Interviewer: The target is a DUF4296 domain-containing protein from Pontibacter, or possibly one domain of it.

Its sequence is: MIPQPKMVRILADIHTVEALIEQHVSYPDTALMVFNKEQADILEKHGVKQEEFKATYDYYLNHIAEMDKLYEIVVDTLSVRESKEQAAQGIQPQEQDPAPAGPVPPTVN

The starting minibinder, 78 residues long, is: SLKRYARRMGKVTRLMRAFLQALREGTEEEVEETGREVVREMARELSDEGIEVLLQRFGYSVEEAREFLRRYVQPARQ

Where does the binder sit?

Designer: On a largely helical surface that mixes hydrophobic and acidic side chains, which it meets mainly with helices 1 and 3. All structures and binding effects here are computed, and would need experiments to confirm them.

Interviewer: What does G10->P do in the binder's helix 1?

Designer: G10 only grazes target Y71. The mutation is predicted to destabilize the complex. No reliable pose emerges, though proline may distort the helix here.

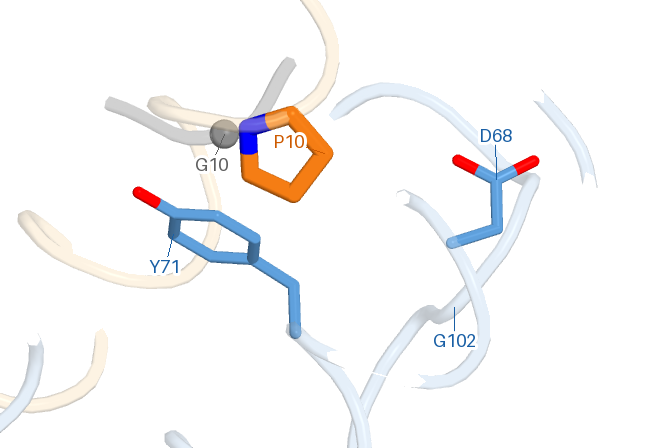
G10->P with target D68, Y71 and G102, showing the old side chain in gray, the new one in orange and target residues in blue. Each close-up shows one of several predicted models, with close polar atoms joined by dashes; a bond that most other predictions lack is treated as absent in the text.

Interviewer: And Q56->R, in helix 3?

Designer: Q56 rests against target L32 and hydrogen-bonds to target N36. Predicted affinity is lower. The mutant cannot be placed with confidence, so losing that hydrogen bond is only a possible cause.

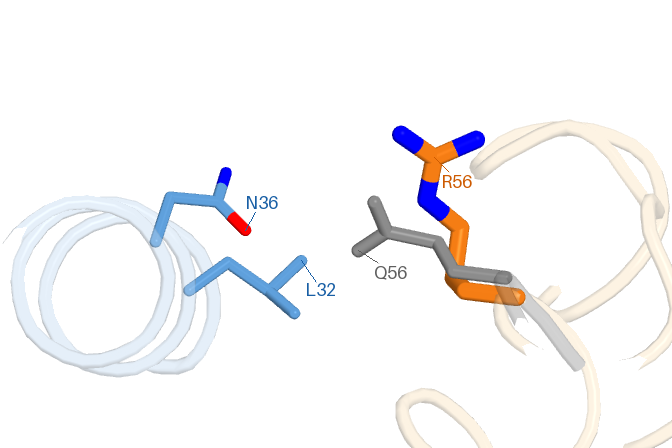
Q56->R with target L32 and N36.

Interviewer: What about Y5->K, in helix 1?

Designer: Y5 lies against target H15, E18 and A19, hydrogen-bonding to E18. The predicted effect is negative. The mutant's pose is uncertain, but a flexible lysine probably cannot replace the ring's flat packing surface.

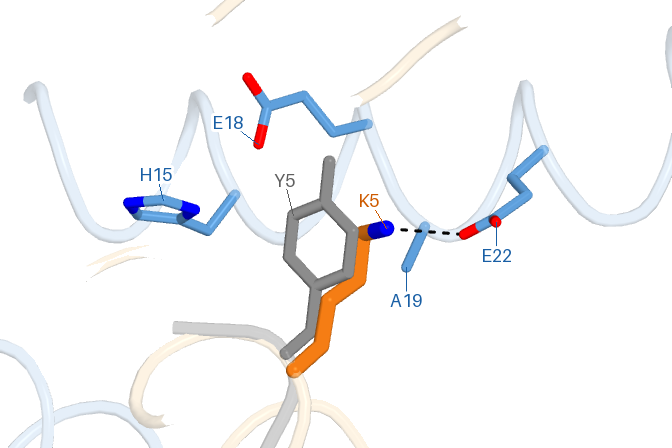
Y5->K with target H15, E18, A19 and E22.

Interviewer: How does R57->E fare in helix 3?

Designer: The binder's R57 forms a salt bridge with target E18 and leans on target Y57. Glutamate is predicted to weaken binding, so the starting design stays. There is no dependable pose, but repulsion from E18 is a plausible reason.

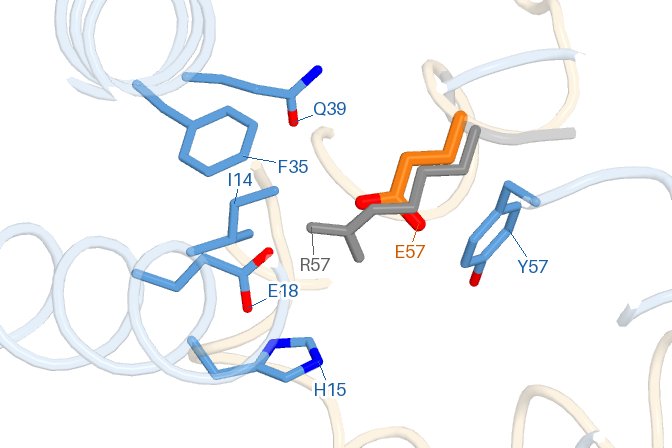
R57->E laid onto the earlier design's pose, with target residues including E18 and Y57.

Interviewer: And E52->L, on the same helix?

Designer: E52 makes only glancing contact with target P28 and L32. Leucine is predicted to be beneficial, and this mutant becomes the best design so far. L52 settles against P28, suggesting that this nonpolar patch prefers a hydrocarbon side chain to a charged one.

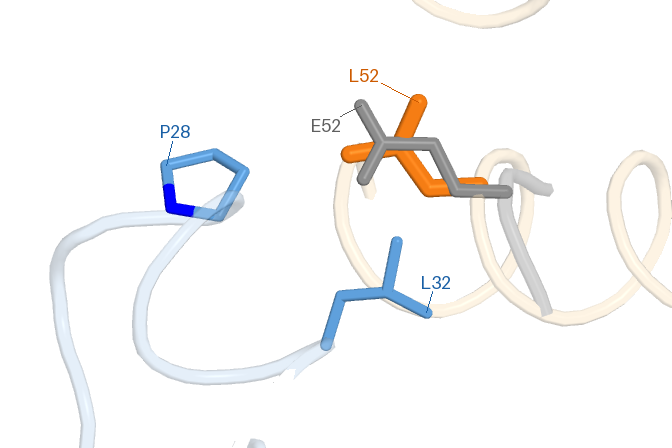
E52->L with target P28 and L32.

Interviewer: With L52 in place, what does Q56->W do?

Designer: Q56 hydrogen-bonds to target N36 in this design too. Tryptophan is predicted to be deleterious, so glutamine stays. No trustworthy pose is available, though the large ring may fit poorly where the amide sits.

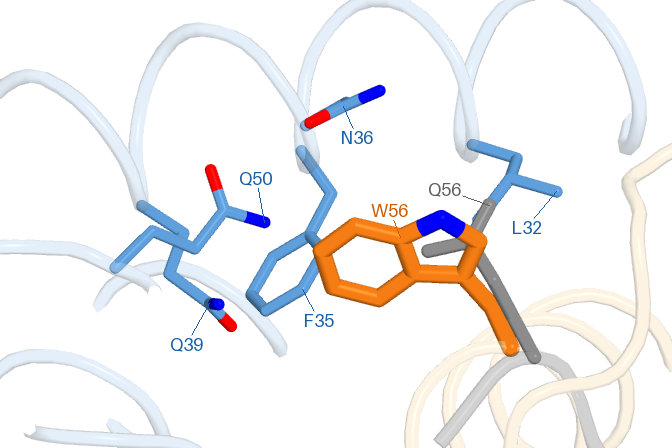
Q56->W with target residues including L32, F35 and N36.

Interviewer: What about L2->Y, at the start of helix 1?

Designer: L2 touches target T16, L78 and E82, with a backbone hydrogen bond to E82. Predicted affinity is much higher with tyrosine, which is carried forward. Y2 keeps T16 and L78 and reaches target A19 and L20, so it probably covers this mostly hydrophobic patch better.

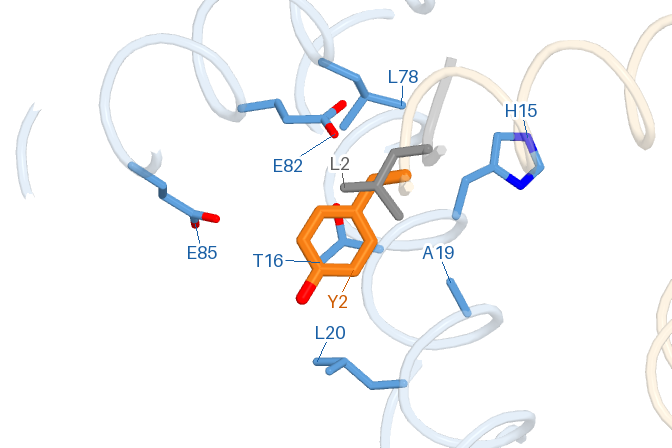
L2->Y with target residues including T16, A19, L20 and L78.

Interviewer: How does Y5->H compare with that design?

Designer: Y5 still contacts target H15, E18 and A19, with its hydrogen bond to E18. The change is predicted to be neutral, and tyrosine stays. Histidine reproduces those contacts, which suggests that a polar aromatic ring supplies something lysine does not.

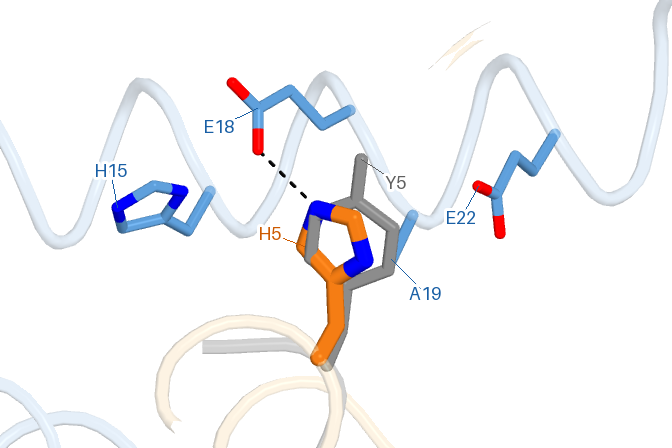
Y5->H with target H15, E18, A19 and E22.

Interviewer: And Y2->P?

Designer: Y2 covers target T16, A19, L20 and L78. Predicted affinity is about the same, so Y2 remains. Proline keeps all but L20, while binder Y5 gains contact with target E22 and loses its hydrogen bond to target E18. Tyrosine and proline both reach A19, unlike leucine, which may matter more than size.

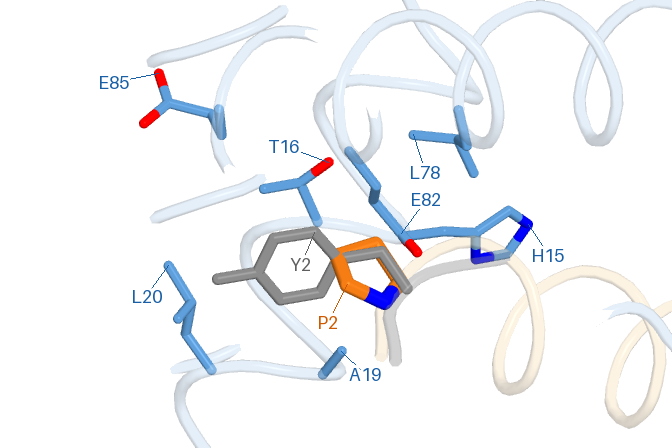
Y2->P with target residues including T16, A19, L20 and L78.

Interviewer: What happens with V53->S, in helix 3?

Designer: V53 sits against target F35. Serine is predicted to leave binding essentially unchanged and is not kept. It still touches F35 and adds a hydrogen bond to target E18, perhaps offsetting the loss of nonpolar surface.

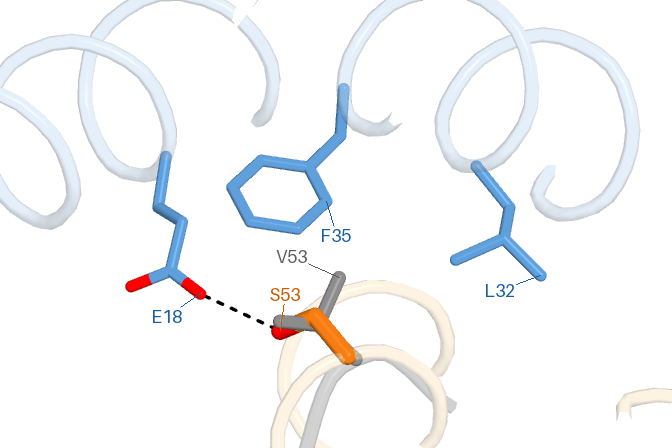
V53->S with target E18, L32 and F35.

Interviewer: And with R57->K?

Designer: Binder R57 pairs with target E18 and lies against target Y57. Lysine is predicted to weaken binding greatly, so arginine stays. Yet both contacts survive, and binder Y5 gains one with target E22, so the contacts do not explain the drop. Arginine's broad, flat charged group may fit in a way lysine cannot.

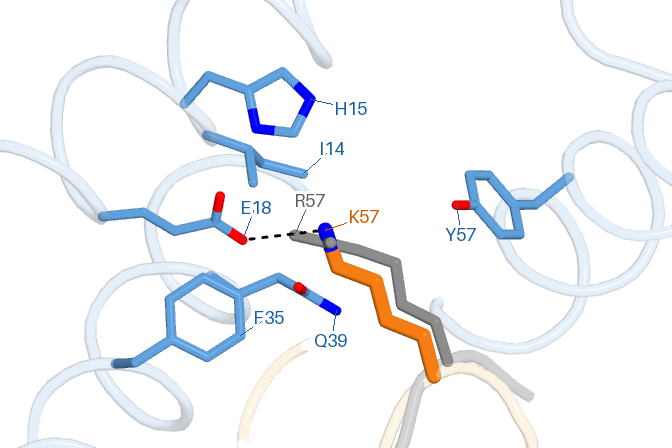
R57->K with target residues including E18, F35 and Y57.

Interviewer: What does L52->Q do?

Designer: In the best design so far, L52 rests on target L32. The predicted effect is negative, and leucine is retained. Glutamine also touches L32, but binder R17, Q56 and V62 lose interactions with target L61, N36 and L32, respectively. A polar residue here may seat the binder less snugly.

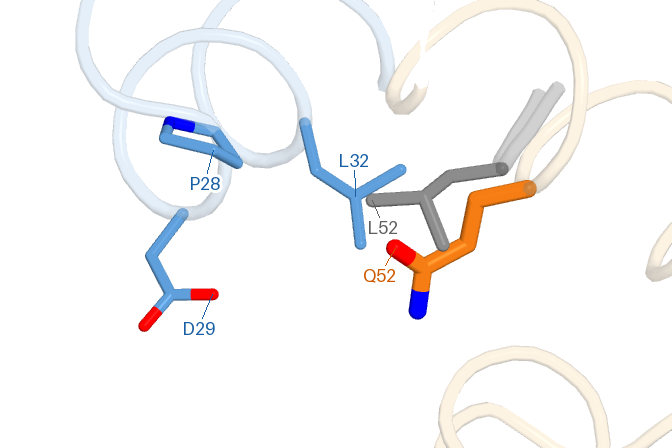
L52->Q with target P28, D29 and L32.

Interviewer: How does Q56->R fare now that Y2 and L52 are present?

Designer: Q56 has its hydrogen bond to target N36. Arginine is predicted to destabilize the complex substantially and is dropped. It lies against target L32 without bonding to N36, and that packing apparently cannot replace the polar contact.

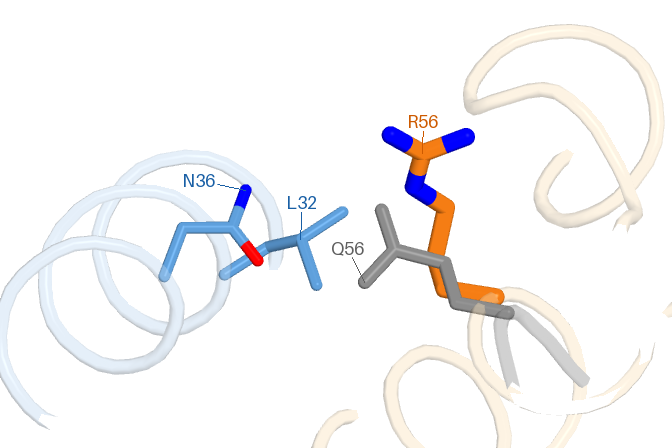
Q56->R with target L32 and N36.

Interviewer: And Q56->F?

Designer: This replaces the same amide that bonds to target N36. Predicted affinity is far lower, so Q56 stays. Phenylalanine touches target L32 and N36, but its ring cannot make that hydrogen bond, which is the likely cost.

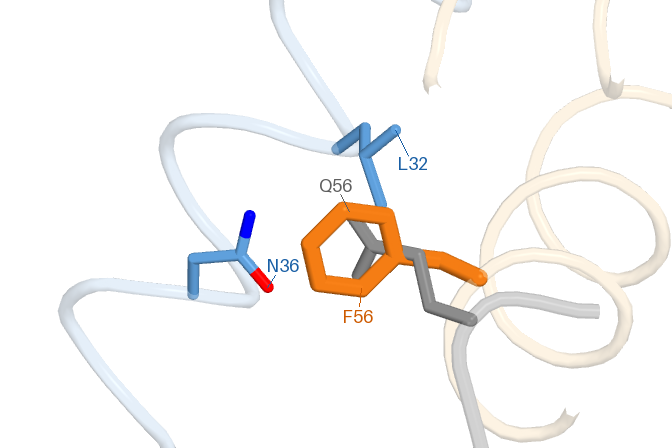
Q56->F with target L32 and N36.

Interviewer: What about R7->K, in helix 1?

Designer: R7 leans on target V75. The mutation is predicted to be neutral and is not adopted. Lysine keeps that contact, while binder Y5 touches target E22 and binder R8 forms a salt bridge with it. Either long side chain seems adequate against V75.

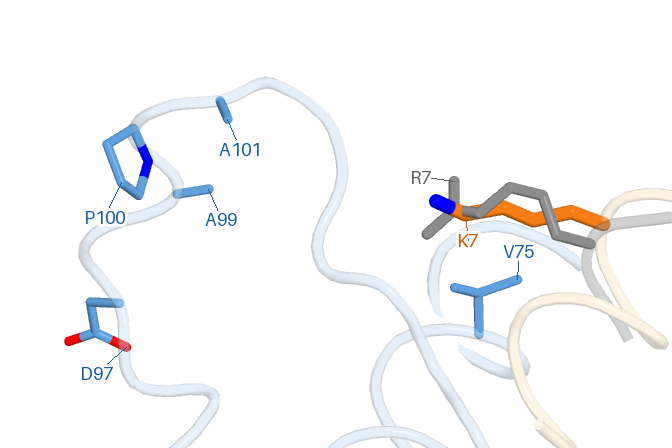
R7->K with target residues including V75 and D97.

Interviewer: And T13->M, further along that helix?

Designer: T13 just brushes target Y57, L61 and M67. The predicted effect is strongly negative, so threonine remains. Without a reliable pose the reason is uncertain, but there may be too little room for methionine.

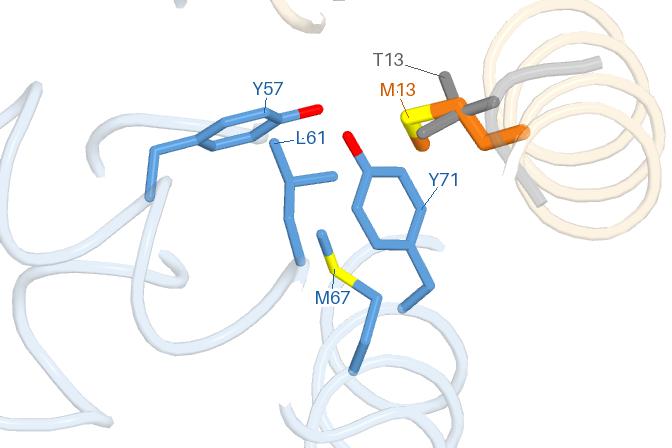
T13->M with target Y57, L61, M67 and Y71.

Interviewer: What happens with G10->Y?

Designer: G10 hardly reaches target Y71. Tyrosine is predicted to strengthen binding greatly and joins the best design so far. It nestles against target M67, D68 and Y71 and hydrogen-bonds to both the backbone and side chain of D68. Binder S1 also gains a hydrogen bond to target E95. The ring probably fills space that glycine leaves empty, without proline's backbone constraints.

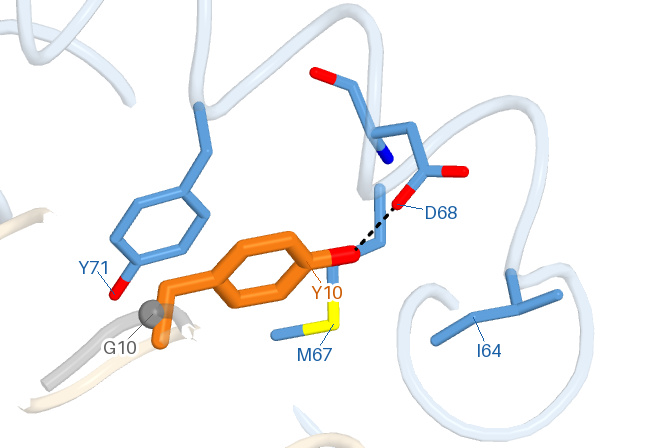
G10->Y with target I64, M67, D68 and Y71.

Interviewer: And M9->P, next to it?

Designer: M9 contacts target H15. Predicted affinity is about the same, so methionine stays. Proline keeps that contact. Binder Y2 trades target T16 and A19 for R81 and a hydrogen bond to E85, binder K3 gains target V75, and binder S1 loses its bond to target E95. These shifts may cancel out.

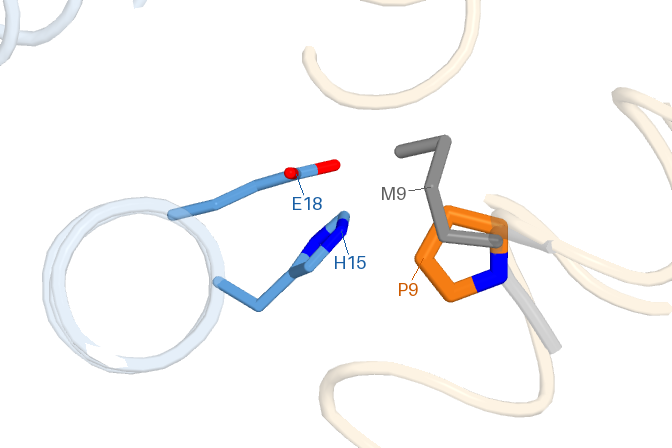
M9->P with target H15 and E18.

Interviewer: Which design is best overall?

Designer: The one carrying L2->Y + G10->Y + E52->L. Its predicted affinity is much higher than the starting design's, and its interface is modelled with confidence.

Its sequence is: SYKRYARRMYKVTRLMRAFLQALREGTEEEVEETGREVVREMARELSDEGILVLLQRFGYSVEEAREFLRRYVQPARQ

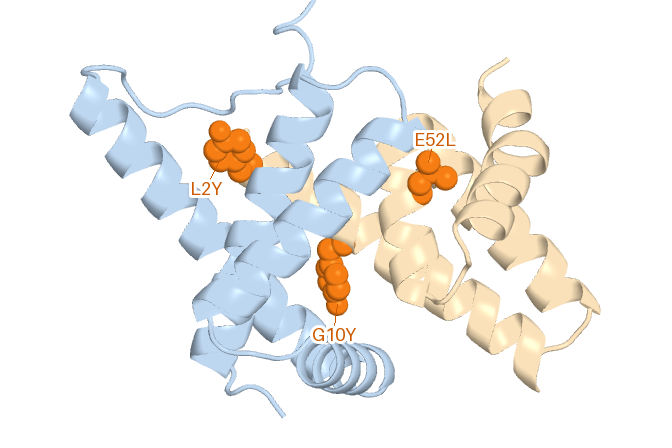
The whole final complex, with the target in pale blue, the binder in pale orange and side chains that differ from the start as orange spheres.

Interviewer: What does this target want from a binder?

Designer: On helix 1, the predictions favor tyrosine at position 10, combining packing and hydrogen bonds around target D68. They favor tyrosine or proline over leucine at position 2, near target A19 and L78, and a polar aromatic ring at position 5, beside target E18. On helix 3, they favor hydrophobic leucine at 52 for target P28 and L32, glutamine at 56 for target N36, and arginine at 57 for target E18.

Binder positions 7, 9 and 53 tolerate lysine, proline and serine, respectively, without predicted gain. The predictions argue against lysine at 5, proline at 10, a long side chain like methionine at 13, polar residues at 52 and bulkier replacements at 56. At 57 they disfavor both charge reversal and lysine, so positive charge alone does not appear to be enough.